# A helical minibinder against a metallo-beta-lactamase domain-containing protein

A tyrosine on a loop is the landmark of this site, the only aromatic target residue that the starting binder engages. Near it, two isoleucines and a leucine form a hydrophobic patch with a largely acidic border. The target is a metallo-beta-lactamase domain-containing protein, and the design is a 94-residue minibinder.

Target sequence: MEDFKLEMLGFGSAFNSVEYGNTSGYFESDDSIYIIDCGSTVFNEILRRKLDLSKTINLIITHTHTDHIGSVGTFVEYSYFALGNKLDIFCAKEIESSLITILLASGVTNEMFNIHSHHNNTLDIDEIINITFYEVNHVDTLKAFAVVLEETENDRQLIYSGDINNYDVLKEMFISMIYKNVSSIYLDFSLNNSPVHENSLENLEQIVELFENSNIYLMHLDNTIEEYEWNLRKHYSDKKVKVAK

Starting binder: SAFLRAQTAALLEIIAVLKQELANTLQRQDKTQERARARGGGDPEEDAKDAADDAMDRAIIKALVFEIRSLYAVIRVYRERIAKEEGTTPEPDN

All structures and outcomes here are computed, so statements about binding describe a predicted interface that no experiment has tested.

Initially, the binder's first helix lays Leu22 and Leu26 against target Ile175, while its second brings Val65 and Ile68 to target Ile178. Binder Tyr72 and the C-terminal tail meet the landmark, Tyr179. Each variant is made from the incumbent, the best design so far.

## The acidic border and the tail

Gln33→Arg, in the first helix, scores above the starting design and becomes the incumbent. The glutamine simply rests against target Glu202. Arginine keeps that contact, hydrogen-bonds to the Glu202 backbone and forms a salt bridge with target Glu205, although binder Arg58 no longer lies against Glu205. A long, positive side chain plausibly suits this cluster of carboxylates.

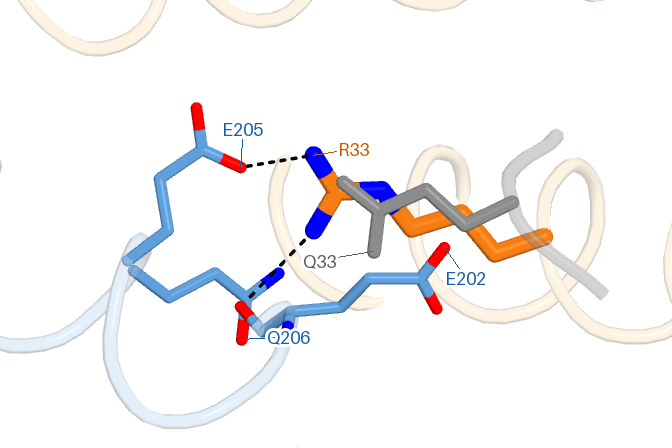
Gln33→Arg, with the old side chain in gray, the new one in orange, and target Glu202, Glu205 and Gln206 in blue. Here and below, any dashes link polar atoms that lie close in one sampled model; the description keeps to bonds found in a majority of the models.

Asp93→Met, in the tail, is predicted to be tolerated but brings no gain, and is not kept. Methionine stays against target Tyr179 and removes a negative charge from near target Asp155. Its backbone gains a hydrogen bond to Tyr179 as binder Asn94 loses one, so the changes may roughly cancel.

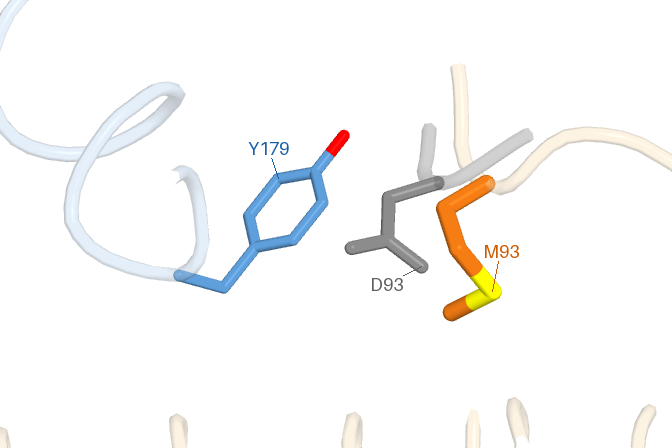
Asp93→Met beside target Tyr179.

## The hydrophobic patch and the tyrosine loop

Leu26→Phe/Val65→Tyr, one replacement in each helix, scores below the incumbent. Phe26 keeps target Ile175 but trades Gln206 for Lys171, while Tyr65 meets target Ile178 and Leu210 as valine does. Their neighbors rearrange: despite some new contacts, binder Leu22 leaves Leu210, and binder Asp30 and Arg33 lose hydrogen bonds to target Gln206 and Glu202, respectively. The added bulk may disturb how the helices sit, but this pair cannot tell us which ring is responsible.

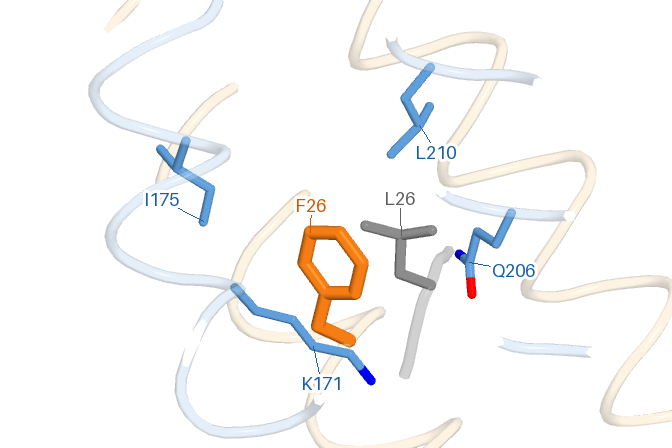
Leu26→Phe among target Lys171, Ile175, Gln206 and Leu210.

With Arg76→Lys, in the second helix, the design scores level with the incumbent, which stays. Arginine donates a hydrogen bond to the backbone of target Tyr179, whereas the shorter lysine finds no lasting partner. That bond appears to contribute little.

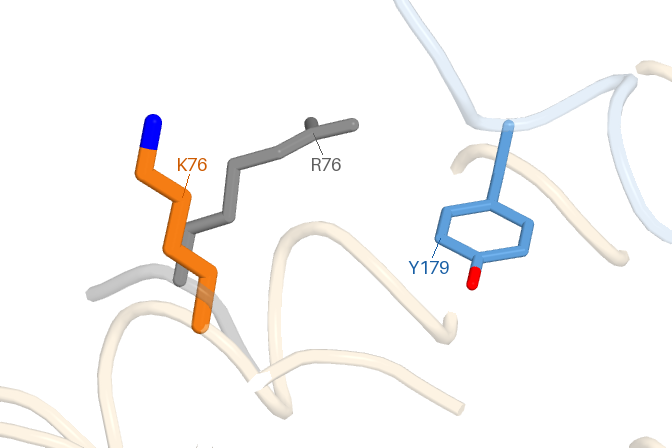
Arg76→Lys near target Tyr179.

Asp93→Pro is predicted to be neutral and is not adopted. The tail residue gives up its contact with target Tyr179 and, now uncharged, only grazes target Asp155. Since aspartate, methionine and proline fare alike, this position probably carries little of the interface.

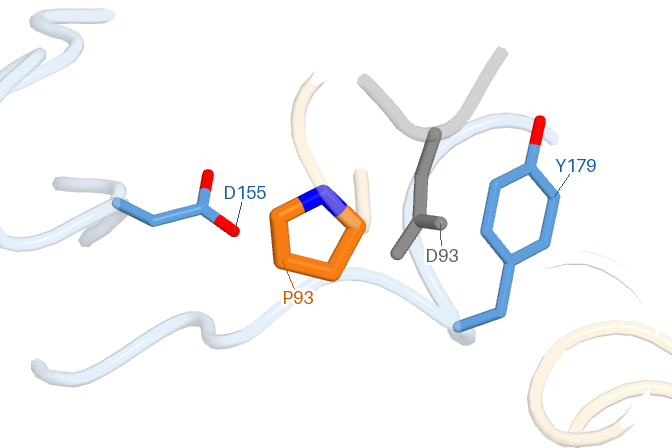
Asp93→Pro with target Asp155 and Tyr179.

## Where both helices meet the patch

Lys19→Glu/Leu22→Asn/Val65→Ile is expected to be a far weaker binder and is discarded. In the incumbent, Lys19 and Leu22 cover target Ile175, Val65 covers target Ile178, and both Leu22 and Val65 reach target Leu210. The variant cannot be placed reliably on the target, so its contacts are unknown. A polar amide on the patch, an added acid near an acidic surface and extra bulk at position 65 could each contribute.

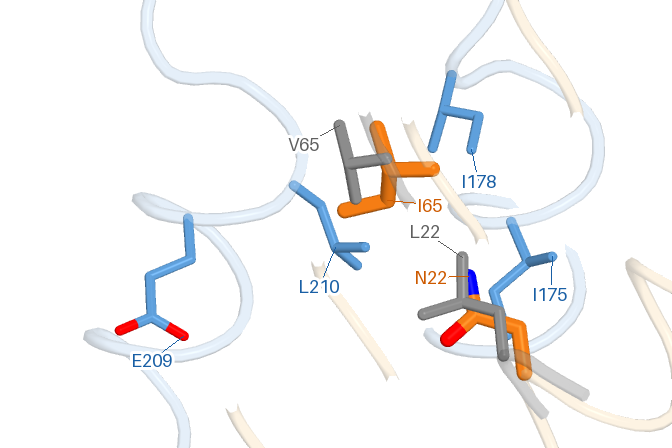
Val65→Ile and Leu22→Asn with target Ile175, Ile178, Glu209 and Leu210.

Leu22→Val/Lys62→Gln is predicted to be damaging, so the incumbent stands. The shorter Val22 still touches target Ile175 but no longer reaches Leu210, which binder Val65 also loses. In the second helix, position 62 merely exchanges a glancing contact with target Glu212 for one with Glu209. Thinner coverage of Leu210 is a reasonable explanation, though the lost positive charge may matter too.

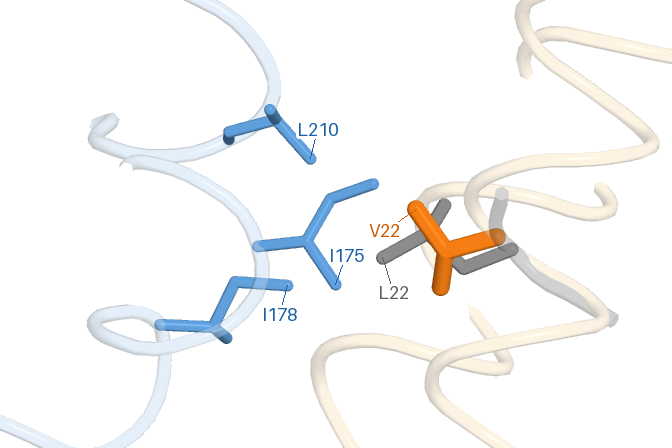
Leu22→Val facing target Ile175, Ile178 and Leu210.

Leu26→Phe/Arg58→Lys scores above the incumbent, and both replacements are carried forward. Here Phe26 keeps leucine's contacts with target Ile175 and Gln206 and extends to Leu210. In the second helix, Arg58 only skims target Glu205 and Glu209, whereas Lys58 forms a salt bridge with Glu205. Binder Ile61 and Lys62 also settle against Glu209, the lysine pairing with its charge, while hydrogen bonds from binder Arg33 to target Glu202 and from binder Asn94 to target Tyr179 lapse.

Broader hydrophobic coverage and better charge pairing may both help. Because Phe26 is accommodated here, suspicion in the earlier aromatic pair shifts toward Tyr65, though neither is tested alone.

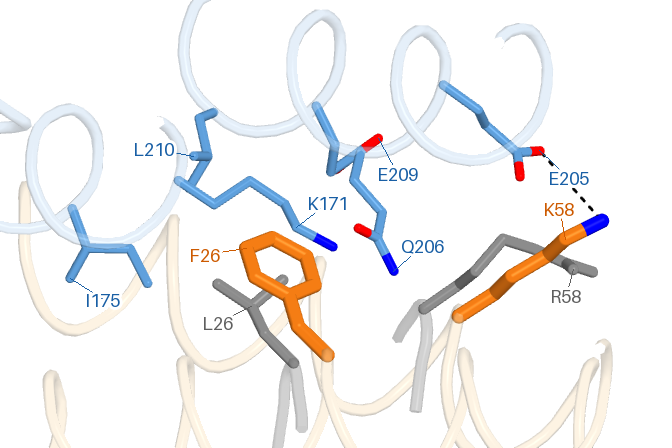
Leu26→Phe/Arg58→Lys with target Lys171, Ile175, Glu205, Gln206, Glu209 and Leu210.

Ala23→Ser/Gln27→Lys/Arg69→Lys is expected to be a stronger binder and takes over as the incumbent. In the first helix, alanine's faint contact with target Ile175 gives way to a serine hydrogen bond with target Glu172. Lys27 just reaches that same glutamate, where glutamine has no stable partner. In the second helix, Lys69 preserves arginine's hydrogen bond to the backbone of target Leu210 and also lies against target Ile178.

Binder Arg76 loses its seemingly dispensable bond to target Tyr179. The gain may come from fitting the edges of the patch more closely, but it cannot be assigned to any one replacement.

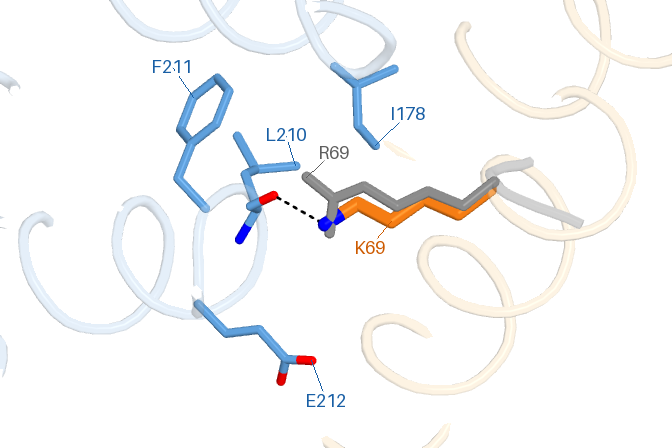
Arg69→Lys beside target Ile178, Leu210, Phe211 and Glu212.

Ser23→Gln/Phe26→Arg/Lys58→Leu scores far below the incumbent and is dropped. No dependable bound arrangement emerges, so we can reason only from what is replaced: the serine bonded to target Glu172, the ring spanning target Ile175, Gln206 and Leu210, and the lysine paired with target Glu205. Putting a charge over the hydrophobic patch and a hydrocarbon beside a carboxylate probably mismatches both surfaces.

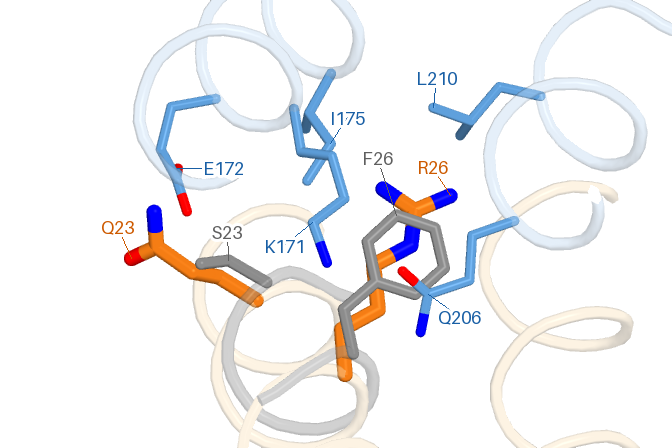
Phe26→Arg and Ser23→Gln, laid onto the earlier design's pose, with target Lys171, Glu172, Ile175, Gln206 and Leu210.

## The second helix at Ile178

Ile68→Met is predicted to be damaging, and isoleucine stays. Both side chains contact target Ile178, and the variant even adds a contact between binder Tyr72 and that residue. The contacts do not explain the result, though a flexible methionine may be costlier to hold in place.

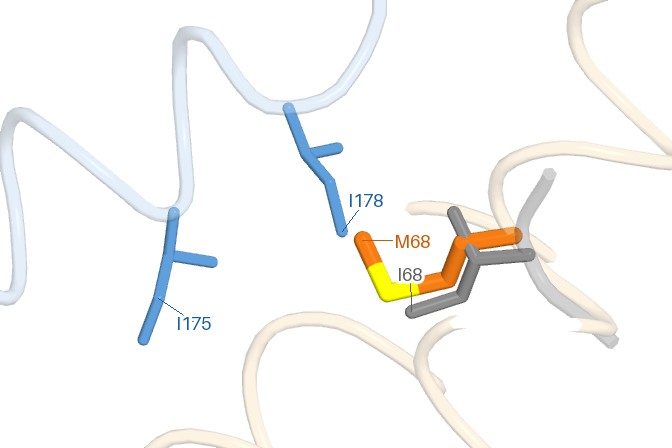
Ile68→Met with target Ile175 and Ile178.

Val65→Leu is expected to make a much weaker binder and is not retained. Valine sits against target Ile178, but leucine moves over to target Glu209 and Leu210. Binder Lys62 loses its salt bridge to Glu209, and binder Lys69 loses both Ile178 and its bond to the Leu210 backbone. A new contact from binder Lys19 to Ile178 does not compensate.

One extra carbon and a shifted branch point seem enough to unseat this stretch of helix. A tight space would also fit the earlier variants carrying tyrosine or isoleucine here, although those include other replacements.

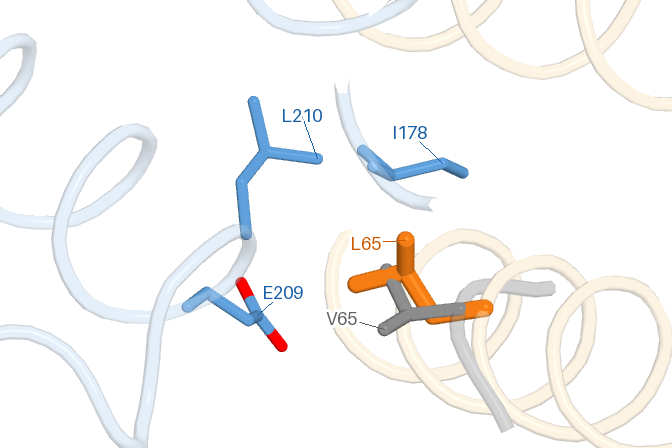
Val65→Leu among target Ile178, Glu209 and Leu210.

## Around Glu202 and Glu205

Arg37→Gln/Lys58→Asn/Asp93→Ile scores far below the incumbent, which is unchanged. Arg37, in the first helix, forms a salt bridge with target Glu202, as Lys58 does with target Glu205, and neither of the shorter, neutral amides holds on to the target. Ile93 stays against target Tyr179 and adds a backbone hydrogen bond to it. Given the tolerance of position 93, the lost salt bridges are the likelier cause, though their shares cannot be separated.

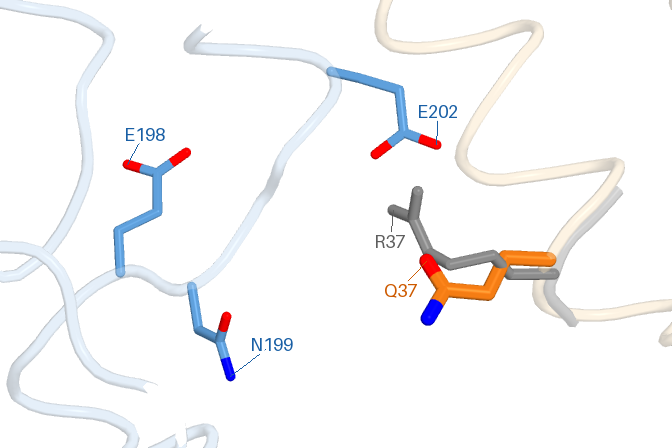
Arg37→Gln near target Glu198, Asn199 and Glu202.

Arg33→Leu/Arg37→Ile is expected to be a weaker binder, so both arginines remain. Leu33 touches target Asn199 and Glu202, and Ile37 touches target Glu198, but the salt bridges to Glu205 and Glu202 are gone. Binder Asp30 now lies close to the like-charged Glu202, and binder Lys69 loses its hydrogen bond to the target backbone while Arg76 regains its own. Nonpolar contact appears a poor substitute for complementary charge here.

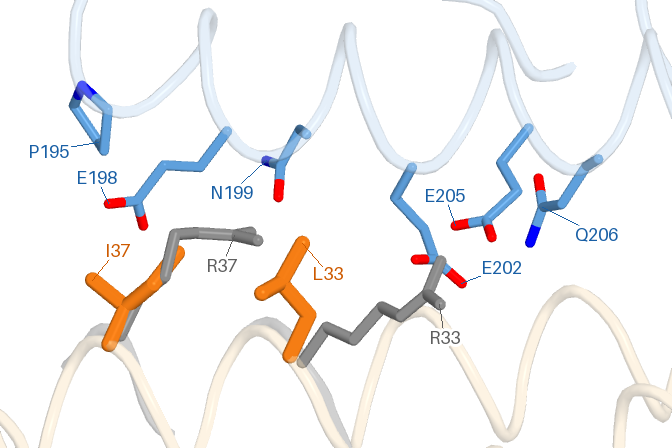
Arg33→Leu/Arg37→Ile with target Pro195, Glu198, Asn199, Glu202, Glu205 and Gln206.

## The first helix at Gln206

Phe26→His is predicted to be severely damaging and is set aside. Histidine keeps target Gln206 and Leu210 but lets go of Ile175. The effect spreads to the second helix, where binder Ile61 leaves target Glu209, Lys62 loses its salt bridge and Lys69 loses its bond to the target backbone. The smaller, more polar ring presumably cannot cover the patch. Since leucine also reaches Ile175, hydrophobic reach seems to matter more than aromaticity alone.

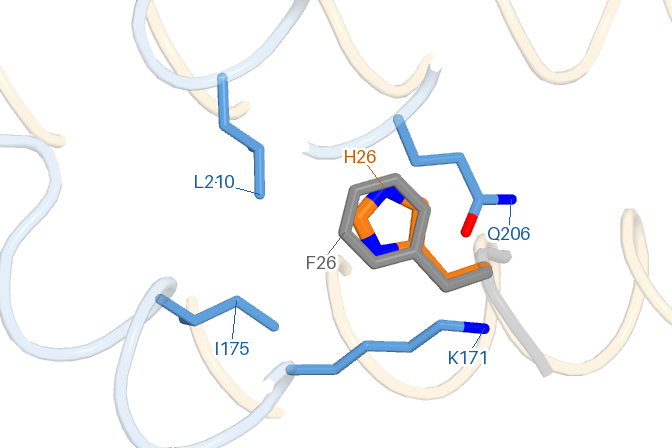
Phe26→His facing target Lys171, Ile175, Gln206 and Leu210.

Ala16→Lys/Arg33→Trp scores far below the incumbent and is not carried forward. Position 16, earlier in the first helix, makes no persistent target contact in either form. Trp33 lies against target Glu202 and Gln206 but cannot replace the salt bridge to Glu205. Binder Lys62 again loses its salt bridge and Lys69 its hold on target Ile178 and Leu210, although binder Arg76 recovers its bond to target Tyr179. A bulky, neutral ring at the acidic border is the more plausible cause, but an indirect effect of Lys16 is not excluded.

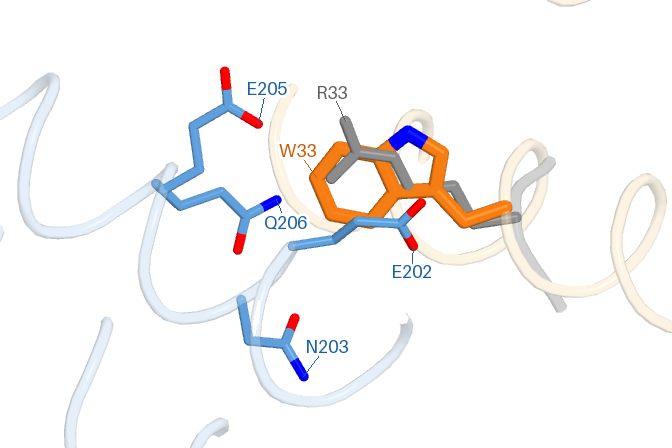
Arg33→Trp beside target Glu202, Asn203, Glu205 and Gln206.

## The interface as a whole

The best design overall carries Ala23→Ser/Leu26→Phe/Gln27→Lys/Gln33→Arg/Arg58→Lys/Arg69→Lys. It scores far above the starting design, and its interface is predicted with confidence.

Final binder: SAFLRAQTAALLEIIAVLKQELSNTFKRQDKTRERARARGGGDPEEDAKDAADDAMDKAIIKALVFEIKSLYAVIRVYRERIAKEEGTTPEPDN

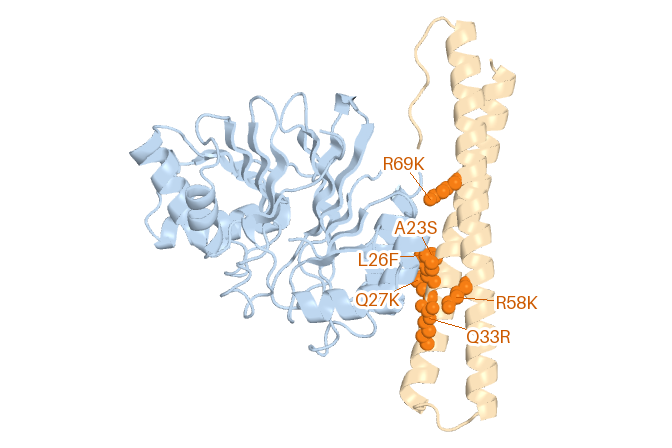
The final complex, with the target in pale blue, the binder in pale orange and side chains that differ from the start as orange spheres.

The predictions favor a closely fitted hydrophobic center over target Ile175, Ile178 and Leu210. On the binder, that means leucine at 22, a broad nonpolar side chain such as phenylalanine at 26, compact valine at 65 and isoleucine at 68.

Around that center, they favor long, positive side chains at binder positions 33, 37, 58 and 62, paired with target Glu202, Glu205 and Glu209, with the most direct evidence for Arg33. A small hydrogen-bond donor at 23 and lysines at 27 and 69 are favored as a group. Binder positions 76 and 93, near target Tyr179, appear permissive.

The changes to avoid, on these predictions, are extra bulk at 65, methionine at 68, shorter or more polar side chains over the hydrophobic patch, and neutral replacements for the basic residues that face the target's glutamates.